Mutations in a minibinder against a polymerase beta nucleotidyltransferase domain-containing protein

The surface that the binder covers on its target, a polymerase beta nucleotidyltransferase domain-containing protein, is assembled from helices, strands and the loops between them. It mixes aliphatic and aromatic side chains with acidic and basic ones.

Target sequence: MRALRRVDLECREEIYQKIAIYVERLTRVWKPQAVLLFGSFARDDVHEGSDVDIAVIADFREPFLDRIRRLLDLNEGLSLPLEPVGYTPEEFRTMWRVGNRFVREVAAHGRVLHGDLAGVFPGRRLRGRRDDGTA

Starting design, a helical minibinder of 91 residues: MSLEERAAALFERLMAVSSEREAIRLIIDFLQELIREGVGPREILRLARKVKRESKEVYLSNGGERDKAYKPVKLAVKHYAPFVLGELDIR

The predicted pose of the binder on its target:
Amino acid sequence: MRALRRVDLECREEIYQKIAIYVERLTRVWKPQAVLLFGSFARDDVHEGSDVDIAVIADFREPFLDRIRRLLDLNEGLSLPLEPVGYTPEEFRTMWRVGNRFVREVAAHGRVLHGDLAGVFPGRRLRGRRDDGTA
Amino acid sequence: MSLEERAAALFERLMAVSSEREAIRLIIDFLQELIREGVGPREILRLARKVKRESKEVYLSNGGERDKAYKPVKLAVKHYAPFVLGELDIR
């Protein structure tokens, strides 16, 4: 969709309000270091059928796929078109180091909903990435 | 039972789930079982992607209404690939 209509904007605002409620729910369960929005909603390219892509970086204790199940359970009553994923900080750092394209997309183009990536990389920027001239 | 037959059996079970939670459990069990048996990671992904594609065809044929299987399978395949391909440890 090349242009936003007033109706489309109002629907997006309702979805973003529900995303905020969702983020509050998950922060009470895991106290994440970071929560990021990516994909269509992060690019402001939202249309009917767009998924809400959310990455949660937290000290998960559960196996990877059980995290997805629990993250989907928190969507109860919100009915978001949710596509959540959870990584530990160590998992996220490892994926970044090896050049995983999902983590690159999230780190480069993700919109921070909660916390920040500095908490994922205490005292340092993402490994193997350059910023403002620091290594 | 061949790996192809096991993937087909998973798909049949996925079409009969009553909740997304059941679908996630079936996918987790399938992937973990193949890993424990020493099935190669690319073969595991090939089988999972086949199930995903078949689930997508059903999803699209009914306009996505009351989907309980496709989105969980899509999520599992999309985000499990780093673990299966050895980019992260899987136990």

Every structure and every effect on binding described here is a computational prediction, not a measurement. Each design is made from, and compared with, the best one so far, called the template. Mutations are always in the binder, and target residues are identified as such.

The first design carries K74R, which exchanges one basic side chain for another in helix 4. The starting design has no reliable placement on the target, so the contacts of its residues, K74 included, are unknown. If tested, K74R should come out behind the template, according to the prediction. Its placement is also uncertain, leaving no contacts to explain the loss.

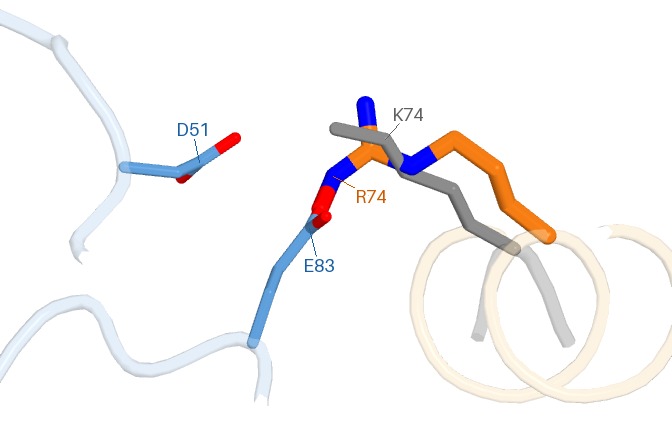
K74R with target D51 and E83, showing the old side chain in gray, the new one in orange and target residues in blue. Here and below, any dashes link polar atoms that lie close in one sampled model; the description keeps to bonds found in a majority of the models.

R21K replaces an arginine in helix 2, whose partners are unknown, with lysine. At first look, the mutation seems neutral for predicted binding. K21 just grazes target D73, and the retained positive charge may be why little changes.

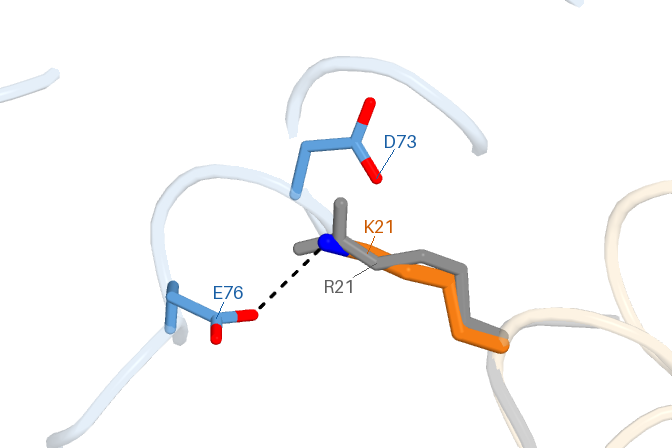
R21K with target D73 and E76, the old binder superimposed on the new pose.

I24L moves the branch point of a hydrophobic side chain in helix 2, again with no assignable contacts. With I24L in place, the modelled binder plausibly binds the target about as well as before. It still finds no settled position.

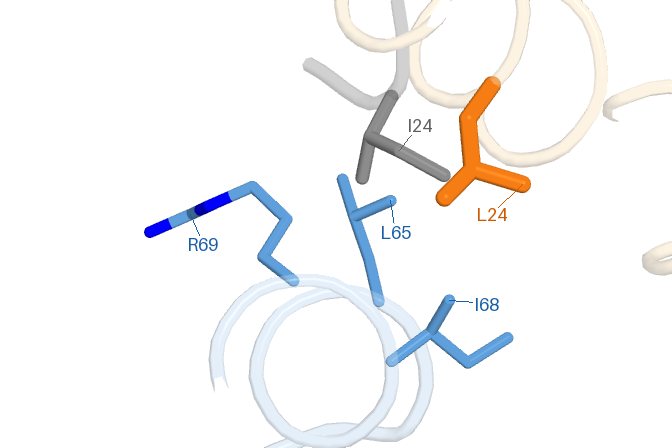
I24L with target L65, I68 and R69.

Y80K puts a flexible cation in place of a helix 4 aromatic ring whose contacts are unresolved. The variant is predicted to bind less strongly. Loss of a broad packing surface is a possible cause, but the complex is too uncertain to confirm it.

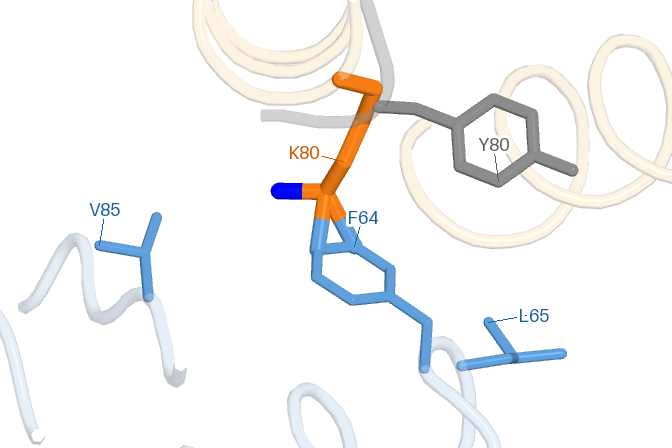
Y80K with target F64, L65 and V85.

F83N changes another helix 4 aromatic, also without known partners, to a small amide. After F83N, the computed affinity for the target is lower. No dependable pose emerges, so a need for hydrophobic bulk here can only be suspected.

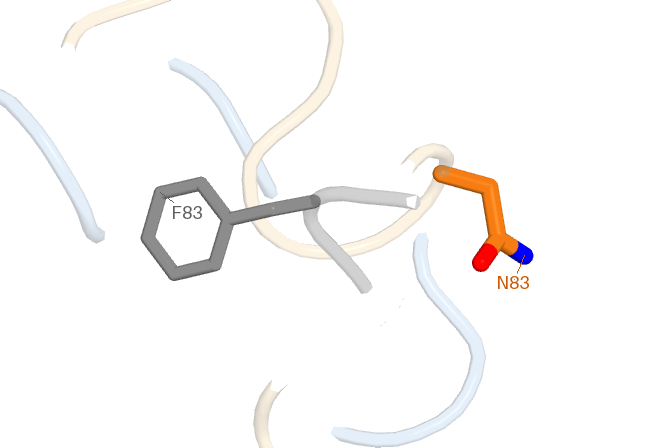
F83N, the old binder superimposed on the new pose, with no target residue near enough to draw.

L75S shortens a helix 4 leucine, its contacts likewise undefined, to a polar serine. The binder is expected to show a loss in affinity relative to the template. Removing nonpolar surface may be responsible, although this design also lacks a trustworthy placement.

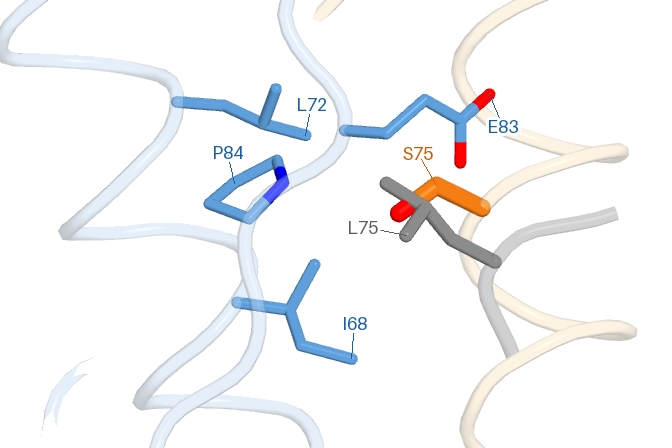
L75S with target I68, L72, E83 and P84.

E20Q/I35Q/P82S introduces two glutamines into helix 2 and replaces a proline in helix 4, all at positions with no established contacts. If tested, this design should come out far ahead of the template, by the prediction, and it becomes the new template. The binder now has a defined position. Q20 makes no lasting contact, Q35 brushes target L65, and S82 forms a backbone hydrogen bond with target N100 while resting against target F102. Removing proline may let helix 4 fit better, but the comparison cannot divide credit among the three mutations.

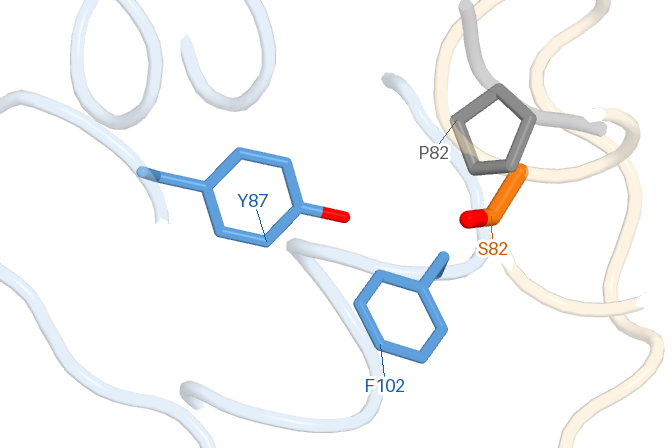
P82S with target Y87 and F102, the old binder superimposed on the new pose.

I90D places an acid in the loop near the binder's C terminus, where isoleucine has no consistent contact with the target. The mutation seems to help predicted binding greatly and is carried forward. D90 forms a salt bridge with target R101. Elsewhere, binder I24 now packs against target L72, and S82 gains a hydrogen bond to target N100 while leaving target F102. Binder R21 moves clear of the like-charged target R69, and K78 loses a salt bridge with target D53. The gain probably reflects both the new charge pair and this wider adjustment.

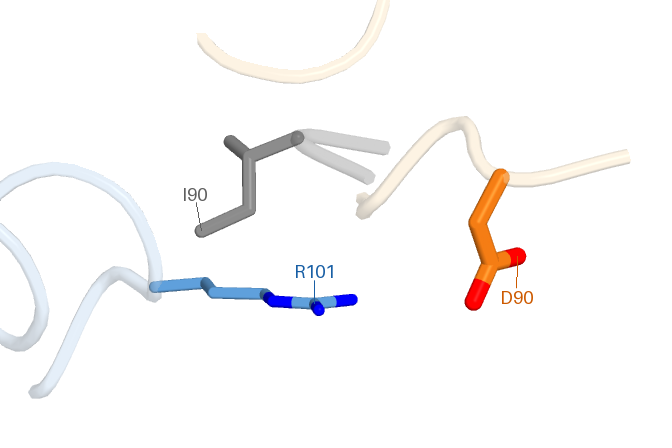
I90D with target R101, the old binder superimposed on the new pose.

Y80I/F83R/L88Q alters helix 4 and the following loop. In the template, Y80 lightly touches target F64 and L65, F83 lies against target F64, Y87 and E91, and L88 rests on target R101. With these mutations in place, the modelled binder plausibly binds far worse. It no longer has a reliable pose. Putting a charge among aromatic neighbours at position 83 is one possible cause, but none of the mutations is isolated here.

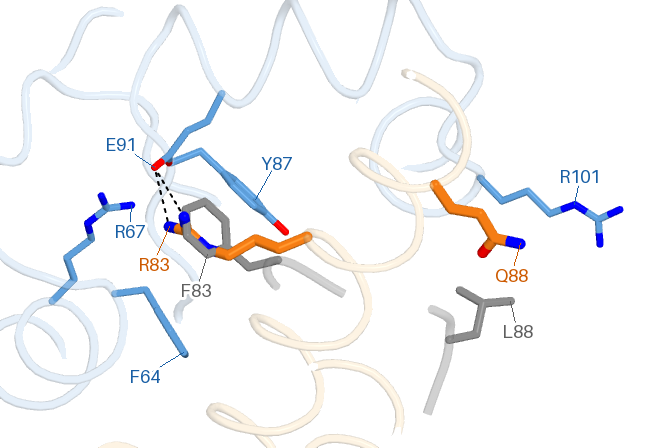
F83R and L88Q with target F64, R67, Y87, E91 and R101.

S82P restores the starting proline in helix 4, replacing a serine that hydrogen-bonds to target N100. The variant probably binds less strongly, judging by the prediction. P82 makes a backbone hydrogen bond with target N100 and packs against target F102. Binder R21, K78 and L88 also gain contacts with target D73, D53 and F102, respectively, but these do not compensate. Serine's hydroxyl, or its easier fit within a helix, appears to be worth more.

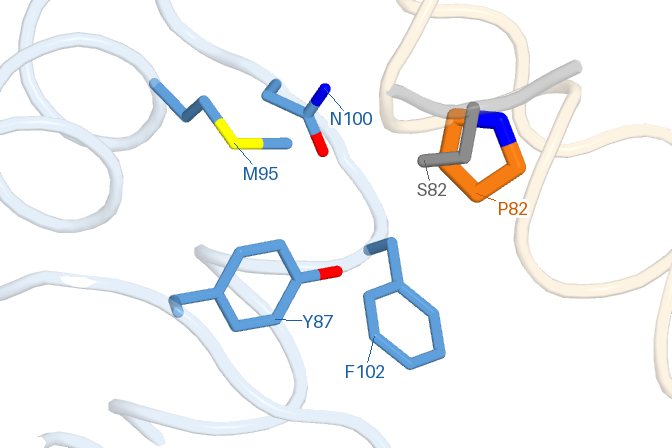
S82P with target Y87, M95, N100 and F102.

L88K puts a positive charge at the loop position where leucine packs against target R101. After L88K, the predicted affinity is much lower. K88 has no stable contact with the target, and new packing between binder I28 and target I68 does not make up the difference. The likely cost is the lost contact between position 88 and target R101.

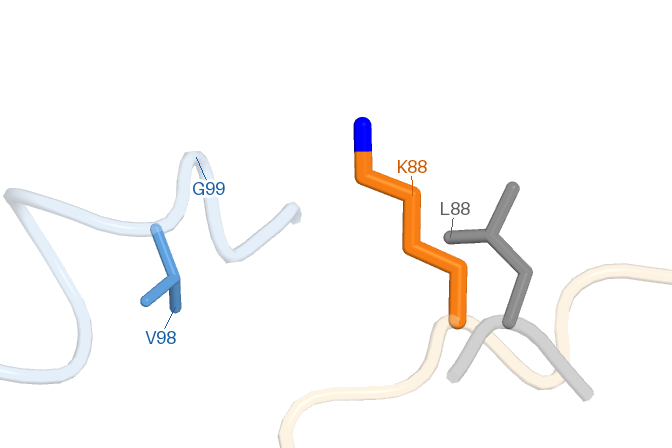
L88K with target V98 and G99, the old binder superimposed on the new pose.

V84Y enlarges a helix 4 valine that makes no persistent contact with the target. The binder is expected to show a large gain in affinity, and this design becomes the template. Y84 packs against target F64 and L65, while binder Y80 settles onto target L65 and L88 onto target F102. The ring apparently reaches a hydrophobic patch that valine is too short to cover.

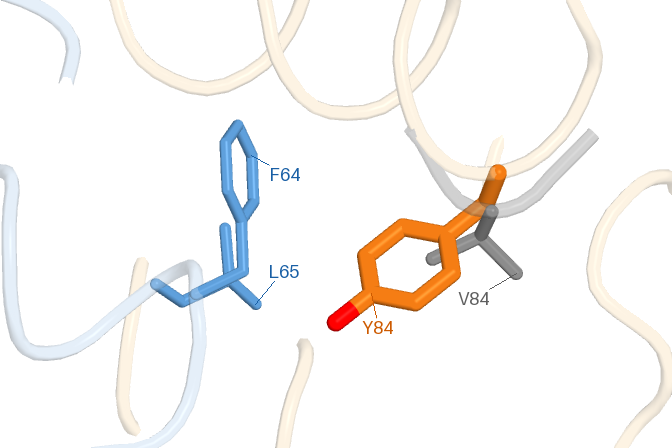
V84Y with target F64 and L65.

L31F/L75M/H79L changes three packing residues. L31 in helix 2 meets target L65; in helix 4, L75 meets target I68, L72 and E83, and H79 meets target F64, I68, V85 and F102. If tested, the combination is predicted to come out behind the template. F31 keeps its contact, but M75 retains only target E83, and L79 loses target F102, which binder S82 now touches. Thinner hydrophobic packing along helix 4 may explain the result, though the individual effects cannot be separated.

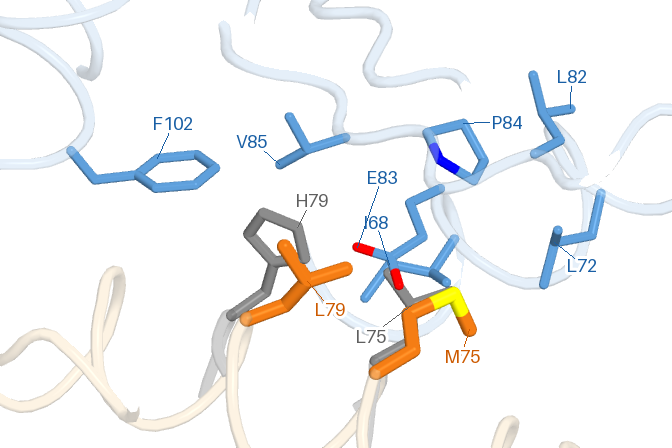
L75M and H79L with target I68, L72, L82, E83, P84, V85 and F102.

Q32Y replaces a helix 2 glutamine that lies against target L65 and hydrogen-bonds to target D66. In the computed comparison it seems binding-neutral, so the template stays. Y32 packs against target P63 and L65 and hydrogen-bonds to the backbone of target F64, L65 and D66. However, binder Y80 loses target L65, and Y84 loses both target F64 and L65. The tyrosines may be competing for one patch, so that gains and losses cancel.

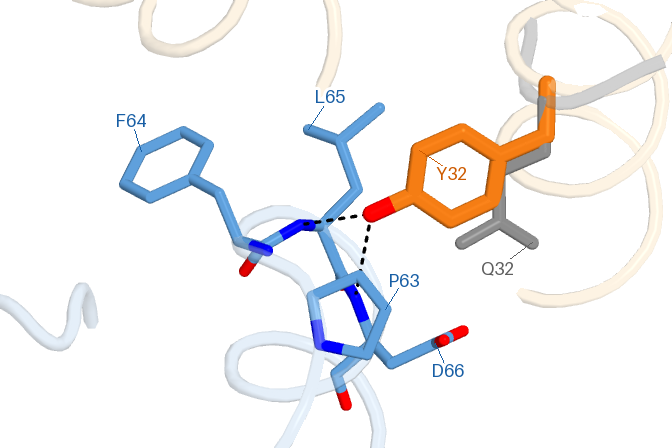
Q32Y with target P63, F64, L65 and D66.

L88R substitutes arginine for the loop leucine, which now contacts target R101 and F102. With L88R in place, the modelled binder plausibly binds about the same. R88 loses target F102 but still packs against target R101, despite their like charges. Guanidinium groups can stack, which may explain why arginine is tolerated where lysine, in the preceding template, is not.

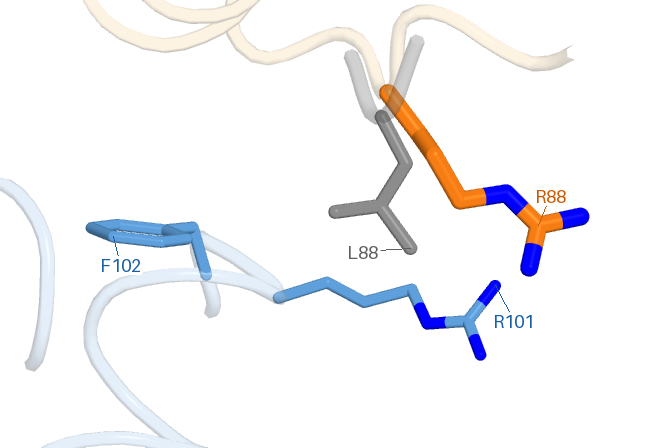
L88R with target R101 and F102.

F83I removes the helix 4 ring that sits against target F64, Y87, E91 and M95. The variant is predicted to bind much less strongly. I83 still meets target F64, Y87 and M95 but not E91, and binder Y84 loses target L65. These modest changes only partly account for so large a loss; a branched aliphatic side chain probably fits the aromatic neighbours less closely than a flat ring.

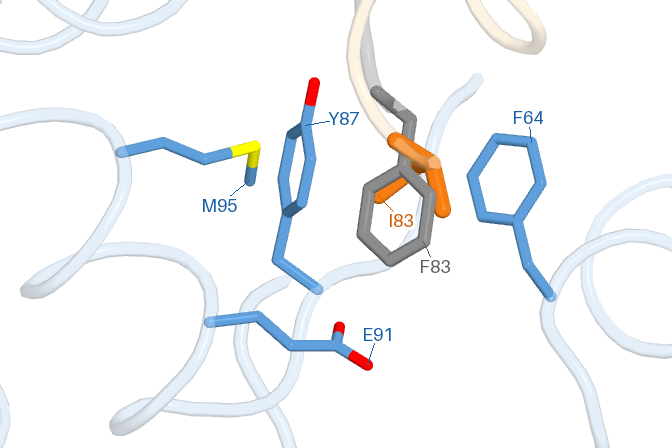
F83I with target F64, Y87, E91 and M95.

R21K is made again, now in a template where the helix 2 arginine forms a salt bridge with target D73. After R21K, the computed affinity is about the same. K21 only skims that aspartate, suggesting that the salt bridge contributes little.

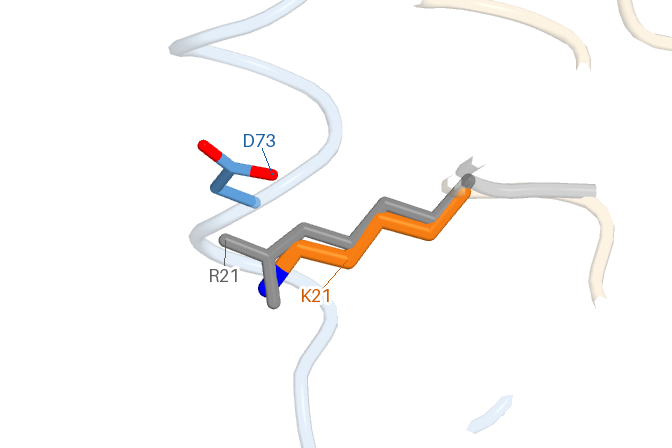
R21K with target D73.

R25K changes a helix 2 arginine that packs against the like-charged target R69. The binder is expected to show rough parity in affinity with the template. K25 makes only marginal contact with that arginine, so reduced repulsion may offset reduced packing.

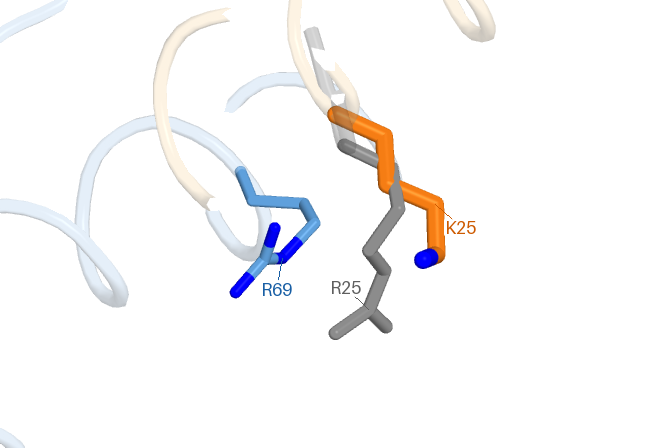
R25K with target R69.

L88V shortens the loop leucine that lies against target R101 and F102. If tested, it should come out about level with the template in predicted binding. V88 keeps target R101 and loses F102. Among the single mutations at this position, the outcome seems to follow whether packing against target R101 survives.

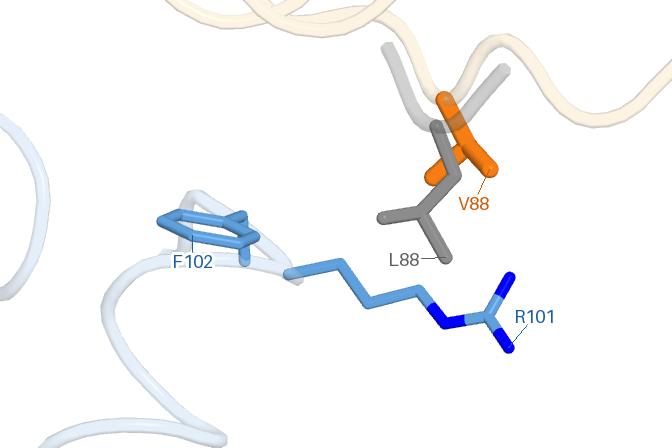
L88V with target R101 and F102.

The best design overall is E20Q/I35Q/P82S/V84Y/I90D. It has a confidently modelled interface and is predicted to bind far better than the starting design.

Its sequence: MSLEERAAALFERLMAVSSQREAIRLIIDFLQELQREGVGPREILRLARKVKRESKEVYLSNGGERDKAYKPVKLAVKHYASFYLGELDDR

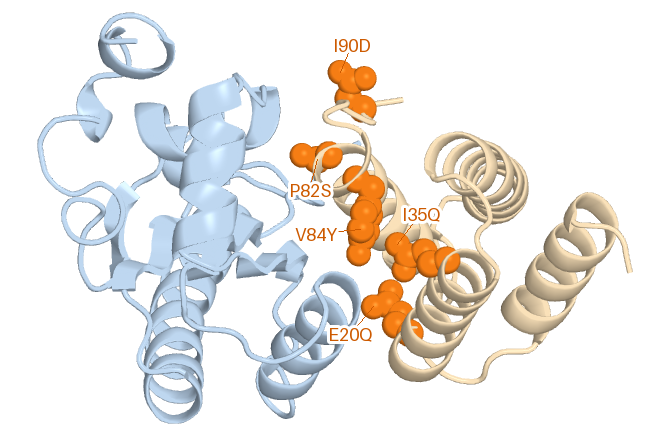
The whole final complex, with the target in pale blue, the binder in pale orange and side chains that differ from the start as orange spheres.

The predictions favor a binder that covers the hydrophobic surface around target F64, L65, I68 and L72 with helices 2 and 4. Aromatic side chains are preferred at binder positions 83 and 84, with phenylalanine against target F64, Y87, E91 and M95, and tyrosine over target F64 and L65. Binder L75, H79 and Y80 extend this face and are best retained, although H79 is varied only in combination. From helix 2, I24, I28 and L31 add aliphatic packing, and Q32 hydrogen-bonds to target D66.

Around target N100 and R101, the predictions favor a hydrogen-bonding serine at binder position 82 and a side chain at 88 that can pack against the arginine, as leucine, valine and arginine all do. Aspartate is strongly preferred to isoleucine at 90, although its salt bridge with target R101 is not among the contacts of the final complex. Binder positions 21 and 25 accept either arginine or lysine. The changes to avoid are proline at 82, loss of the ring at 83, lysine at 80 or 88, serine at 75 and, for reasons the structures do not show, arginine at 74.